Redesigning a minibinder for a phage tail assembly chaperone

The target is the phage tail assembly chaperone protein (E, or 41 or 14) from Roseomonas.

Target sequence: MHDDDAILDVDVIEEIPPKRINFPAIEFAGKKYDRLVLRSPTAQALDEAEAKSVQSTSIAGAVHLIHRVSGLPLGVCLQLDPRVLHLAGAYFERFTPPAPKAGGDA

Starting binder: SEEELRNFLIVDKFFQKMIQVNKVYREVQEKKKAGEVSKELVERLLRMIREASEAIRREIVHMLPEFQEILEEYLEVLETTKEFGEKVLKELS

Predicted complex (target, then binder):
């Protein structure tokens, strides 16, 4: 059995702070919402969210992931400005390892 | 898989419908605040909600469980939006 100190390459998961996104107030079900907070999911939480909501690359996937991670009601998430969706998507990409480059050099 | 792709496309279609419903919902909200909401606009909202709900219910029984969960949440949003529209319509009567 090799000592852990003999490992030549070690990956460390960097802590990524929560992200707050502000937006003009959205009213739903008698309440107003003007911000959302996205948090670093654990690997377990991310896996659970993917099992329940994400079918890949559409705006629909982003809306559902925001709903699950932020706790913002779905009716509010459906009204989010596309720029908010873009910012949230960029944040979430930080938790997914990039796919290996498949020889897509141009 | 081919079944998963079909289900994804169906959910995306209904997502687009949900966006359309929410656009009219926001218009009703804004006009209500301005004292300018019309019965016609609210009835349009309620009709869109009914049509979307009926279409979702027809498709949902044939879908994989994870996609059913998504459409069930769409139905919940539609019900909440319907309750709002009915309240506004009653106020206009």
């Amino acid at each position: 059995m090799h000592d852990d100190d003999a490992i030549l390459d070690v990956d460390v998961i960097e802590e990524i702070p929560p992200k707050r996104i502000n937006f003009p107030a959205i009213e739903f079900a008698g309440k107003k919402y003007d911000r959302l907070v996205l948090r670093s999911p654990t690997a377990q939480a991310l896996d659970e969210a993917e099992a329940k909501s994400v079918q890949s690359t559409s705006i629909a996937g982003a809306v559902h992931l925001i709903h699950r991670v932020s706790g913002l009601p779905l009716g509010v998430c459906l009204q989010l400005d596309p720029r908010v969706l873009h910012l949230a998507g960029a944040y979430f990409e930080r938790f997914t390892p990039p796919a290996p480059k498949a020889g897509g050099d141009a | 898989s081919e079944e998963e792709l079909r289900n994804f496309l169906i959910v995306d279609k209904f997502f687009q419908k949900m966006i359309q419903v929410n656009k009219v919902y926001r218009e009703v909200q804004e006009k209500k605040k301005a004292g300018e909401v019309s019965k016609e606009l609210v009835e349009r909202l309620l009709r869109m909600i009914r049509e979307a709900s009926e279409a979702i219910r027809r498709e949902i029984v044939h879908m994989l469980p994870e996609f059913q969960e998504i459409l069930e949440e769409y139905l919940e949003v539609l019900e909440t939006t319907k309750e709002f529209g009915e309240k506004v319509l009653k106020e206009l009567s």

Every structure here, and every verdict on whether a change helps or hurts binding, is computed rather than measured.

Round 1 tries F15S, I19T and F67I, and predicted binding drops sharply. The binder's F15, on helix 1, rests against a hydrophobic patch of target I59, A60, V63 and L78, while its I19 grazes that leucine and F67 has no steady partner. The variant has no reliable bound structure, so the cause is unclear. The starting binder remains the working design.

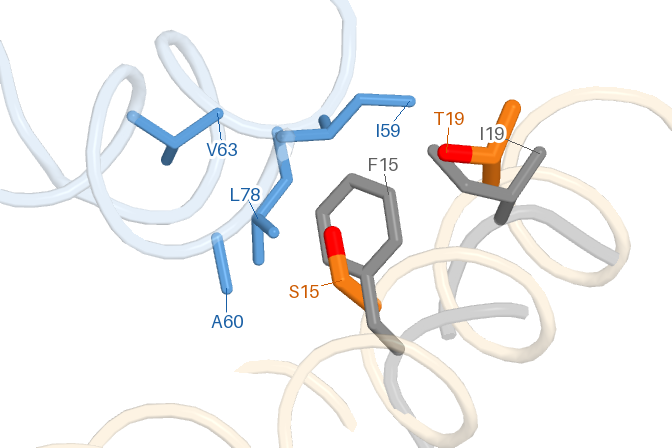
F15S and I19T near target I59, A60, V63 and L78, with old side chains gray, new ones orange and target residues blue. These views use one predicted model apiece and draw its polar contacts as dashes; the text follows the consensus of the predictions, so the two can differ.

After F15Y, E66I, Y74S and V77A in round 2, predicted affinity is greatly reduced. On binder helix 3, Y74 hydrogen-bonds to target H64, and V77 nestles among target F28, L74, G75 and L78. Serine and alanine are probably too short to replace them, though no dependable complex emerges to show it.

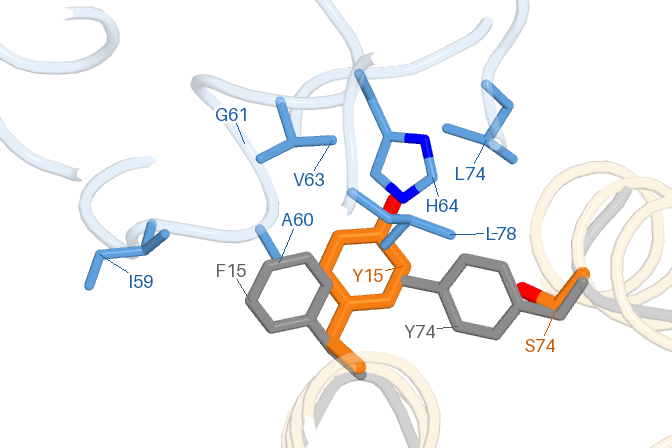
F15Y and Y74S, overlaid on the earlier pose, near target I59, V63, H64 and L74.

Under round 3's E66D, E69Q and I70A, the interface is expected to become much weaker. Of these binder residues, only I70 makes a substantial contact, with target H64. Trimming it to alanine may be why the variant cannot be placed with confidence.

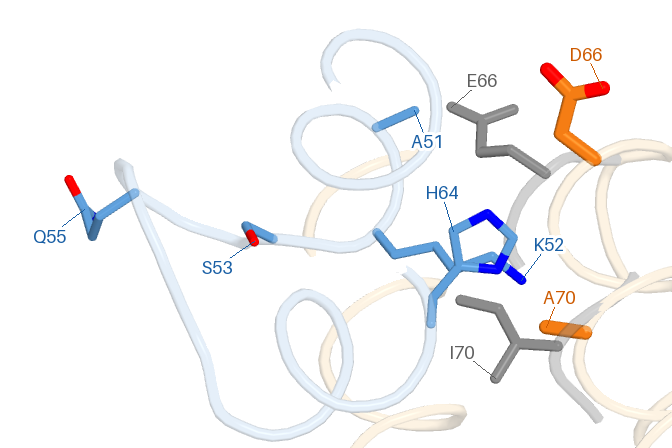
I70A and E66D near target A51, K52 and H64.

Were the binder to take on F15R, Q29F, E66L and F67L in round 4, the predicted result would be a large loss of binding. Arginine brings charge to the hydrophobic patch, and phenylalanine cannot make the hydrogen bond from binder Q29 to the backbone of target E27. Either could explain why no clear binding mode appears.

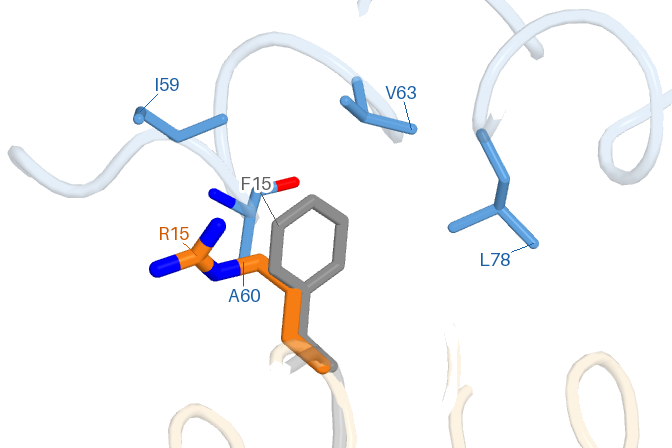
F15R, overlaid on the earlier pose, beside target I59, A60, V63 and L78.

Round 5's set, F8S, Q29F and Y74I, is computed to underperform the working design badly. It removes the binder ring lying against target Q55, along with the side chains that hydrogen-bond to target E27 and H64. The variant's placement is uncertain, and these losses cannot be weighed separately.

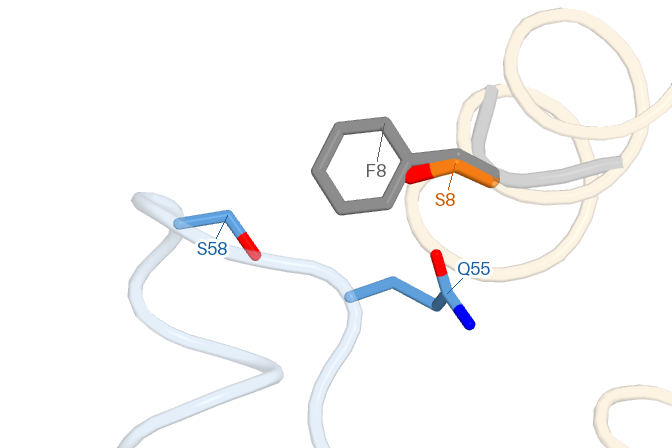
F8S, overlaid on the earlier pose, near target Q55 and S58.

With F8A, N22M and K32R in round 6, binding is predicted to improve greatly. Binder N22 touches only target Q79, whereas methionine also reaches F28 and L78. A flexible, nonpolar chain suits those neighbors and is the likeliest contributor, although it is not tested alone. Binder A8 merely brushes target A51 and V54, and R32 has no steady partner. All three substitutions enter the working design.

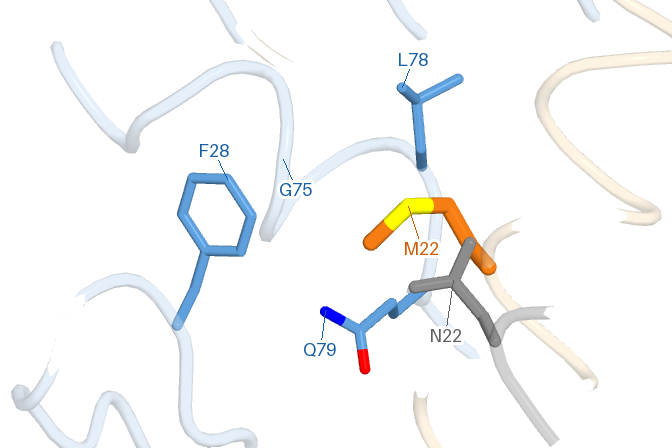
N22M among target F28, G75, L78 and Q79.

Round 7 tries D12Y, I70Q, E73Y and T80Y, and modelled binding falls steeply. In the working design, I70 now leans on target K52, T80 fits against target F28 and A29, and D12 and E73 make only glancing contact. Three bulky tyrosines may crowd the interface, but there is no trustworthy complex to check.

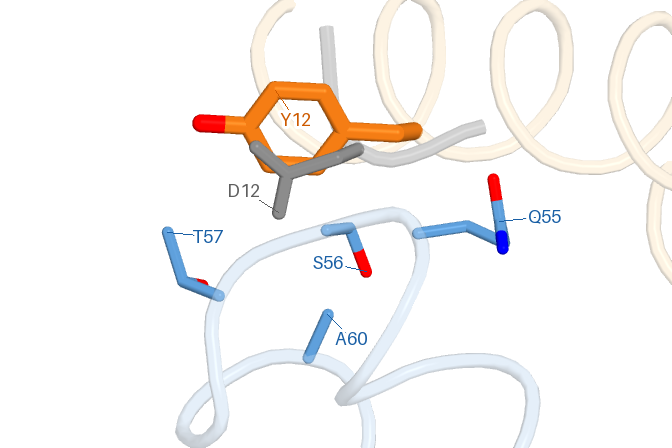
D12Y near target Q55, S56, T57 and A60.

Computed affinity after round 8's A8W, F15L, R26L and Y74W is far lower. Binder A8 and R26 hardly reach the target, while F15 covers the hydrophobic patch and Y74 meets target L74. The variant finds no convincing placement, perhaps because two tryptophans are hard to accommodate.

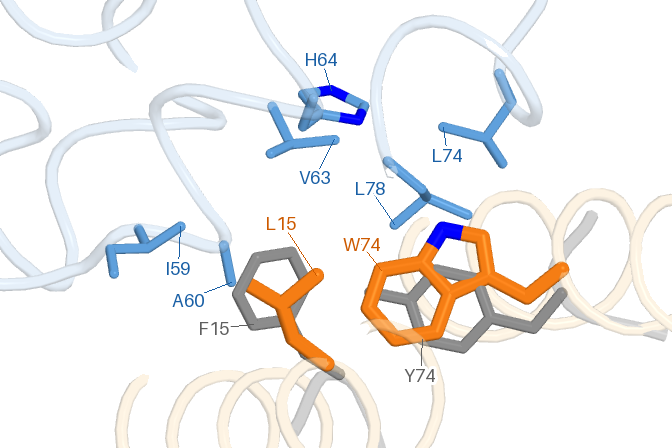
F15L and Y74W near target A60, V63, H64 and L74.

Under F15V, K33E and V77H in round 9, the modelled interface is about as strong as before. Valine keeps only target A60 of the patch, and binder K33's salt bridge to target E27 disappears. Binder H77 still meets target F28 and L74, trading G75 for L78. A new hydrogen bond from binder Y25 to the backbone of target A29 may compensate, but the ring at 15 looks dispensable. The working design stays.

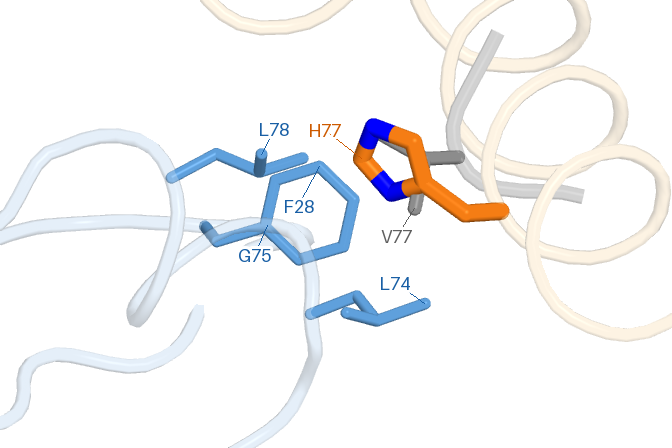
V77H among target F28, L74, G75 and L78.

Taking on D12L, M18V, Y74M and T80Y in round 10 would bring a large predicted loss of binding. Binder M18 lies against target L78, which the shorter valine might miss. The binder also gives up its ring beside target L74 and adds bulk beside F28 and A29. Without a reliable complex, each remains a suspect.

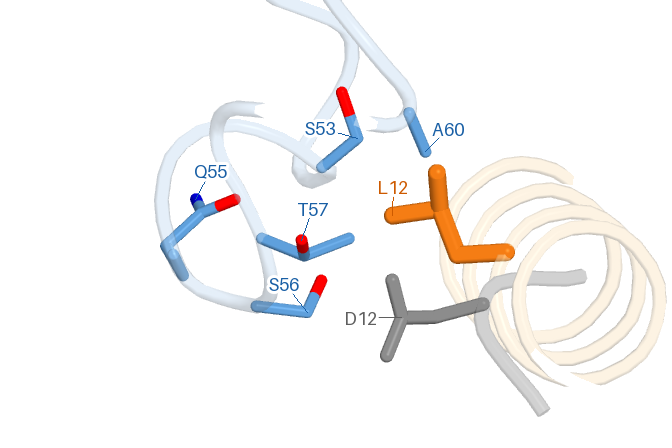
D12L near target Q55, S56, T57 and A60.

Round 11's L9K, F15W, Y25F and K33S fall far short of the working design in the predictions. The binder loses L9's contact with target V54, plus the salt bridge and hydrogen bond to target E27. Tryptophan covers the patch except for target I59, while binder F25 keeps the tyrosine's partners, target F28 and Q79. Several small losses may be adding up.

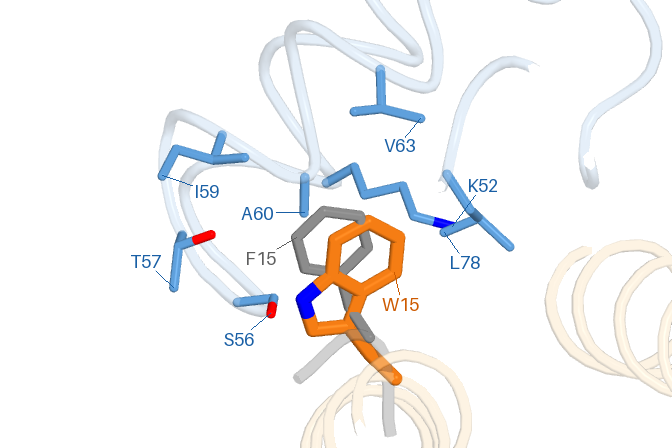
F15W near target I59, A60, V63 and L78.

If L9Y, F15Y and Y74W were made, as in round 12, binding is predicted to suffer badly. Binder Y9 leaves target V54 and Y15 loses target A60, though W74 still touches target L74. Binder I19 and Q29 also lose their contacts, suggesting that the larger rings disturb how helix 1 sits.

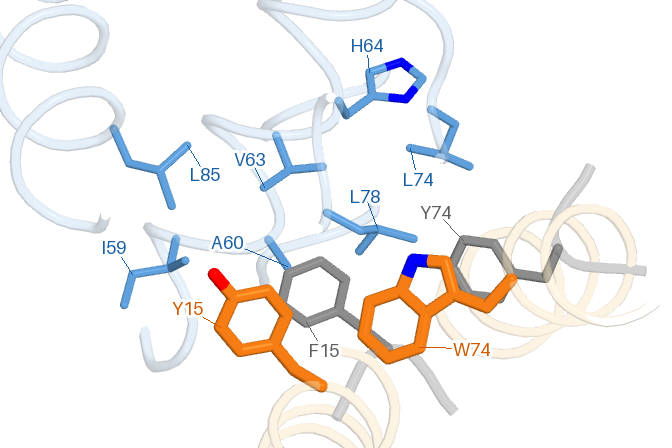
F15Y and Y74W near target I59, V63, L74 and L78.

Round 13 tries L9Q, F15L, I19L and K33R, and predicted binding holds roughly steady. Binder L15 retains target I59 and A60, L19 still meets target L78, and Q9 finds target Q55. Arginine preserves the salt bridge to target E27. These mostly conservative swaps seem to do the old jobs, and none is carried forward.

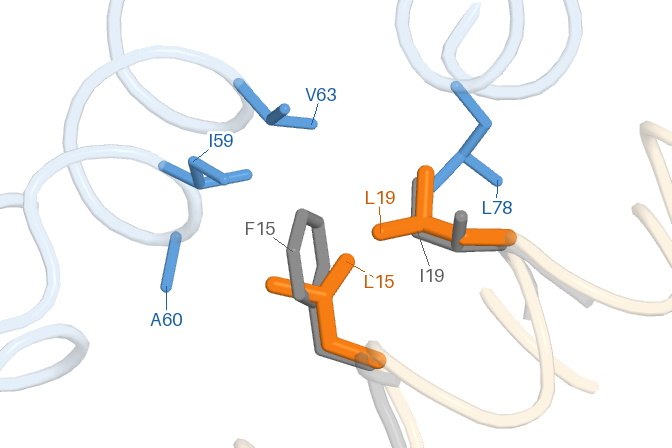
F15L and I19L beside target I59, A60, V63 and L78.

After L9K, D12E, M22W and E73I in round 14, expected affinity is much reduced. Binder M22 fits among target F28, L78 and Q79, where a rigid tryptophan may be too large. That is only an inference, since the bound structure is uncertain and three other positions change too.

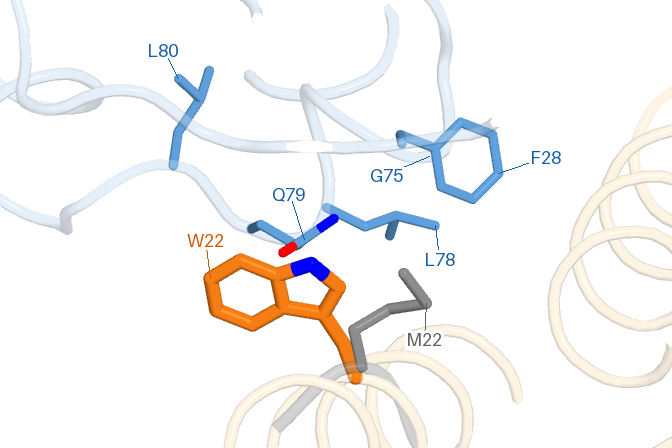
M22W, overlaid on the earlier pose, among target F28, G75, L78 and Q79.

Under round 15's E73K, Y74F and V77D, the predicted interface becomes far weaker. The binder shifts: D77 sits by target P73, away from the valine's partners F28, L74 and G75, and F74 moves to target H67. Binder M18 loses target L78, and M22 loses target Q79. Burying a carboxylate against a nonpolar surface is costly, which could drive the shift.

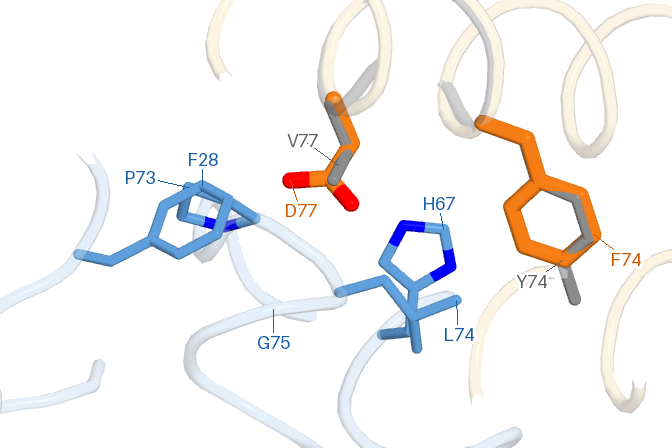
V77D and Y74F near target F28, H67, P73 and L74, with the old binder overlaid on the new pose.

Were the binder to adopt F15I, F67L, E73Q and T81I in round 16, computed binding would barely change. Binder I15 holds target A60, V63 and L78, and I81 settles against target F28, while L67 and Q73 stay peripheral. Binder I19 and M22 lose target L78, so gains and losses may cancel. The working design is unchanged.

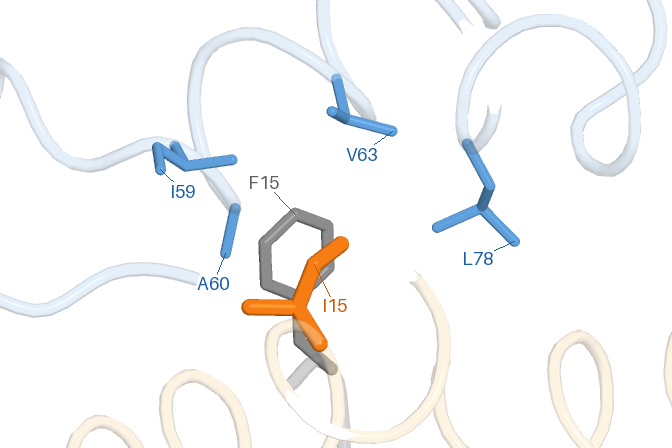
F15I beside target I59, A60, V63 and L78.

Round 17's set, L9K, F14N, F15N and T81V, is predicted to outperform the working design, and all four substitutions are kept. Binder N15 touches only target A60, N14 has no steady partner, and K9 and V81 just skim target Q55 and F28, respectively. Binder I19 also loses target L78. These contacts do not explain the gain.

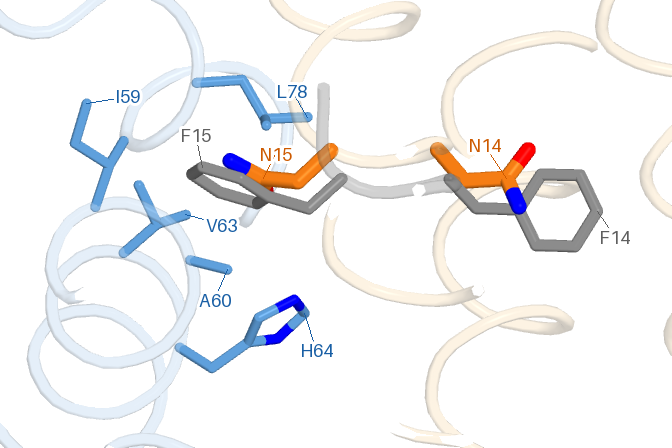
F15N and F14N near target I59, A60, V63, H64 and L78.

The best design overall carries F8A, L9K, F14N, F15N, N22M, K32R and T81V. Its interface is modelled with confidence, and it is predicted to bind far better than the starting binder.

Final binder: SEEELRNAKIVDKNNQKMIQVMKVYREVQEKRKAGEVSKELVERLLRMIREASEAIRREIVHMLPEFQEILEEYLEVLETVKEFGEKVLKELS

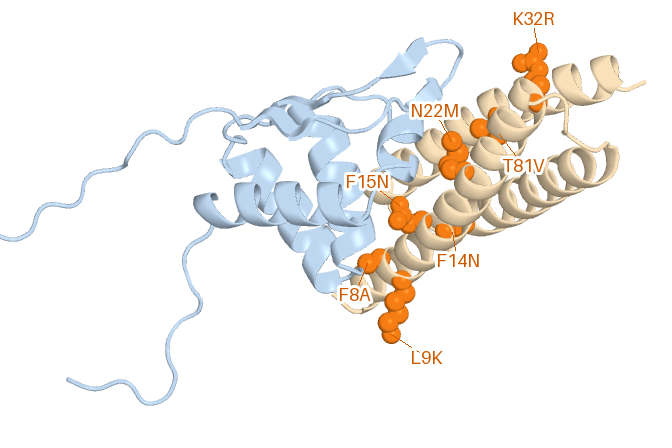
The final complex, with the target pale blue, the binder pale orange and side chains that differ from the start as orange spheres.

The predictions favor a binder that covers target F28, L74, G75 and L78 with mostly nonpolar side chains: methionines at 18 and 22, an aromatic ring at 25, and compact residues such as V77 and T80. Around this core, the final design hydrogen-bonds from D12 to target S56, from Q29 to the backbone of target E27, and from Y74 to target H64. Binder L5 rests on target Q55, and I70 on target K52 and H64. Every variant that replaces binder D12, Q29, I70, Y74 or T80 fares far worse, though always alongside other substitutions, so these are sensible to keep.

Binder position 15 is more forgiving than its starting contacts suggest, with valine, leucine, isoleucine and asparagine each appearing in a design that holds level or improves. The predictions disfavor sets that put serine, arginine, tyrosine or tryptophan there, bulky rings at 22 or 80, or a negative charge at 77.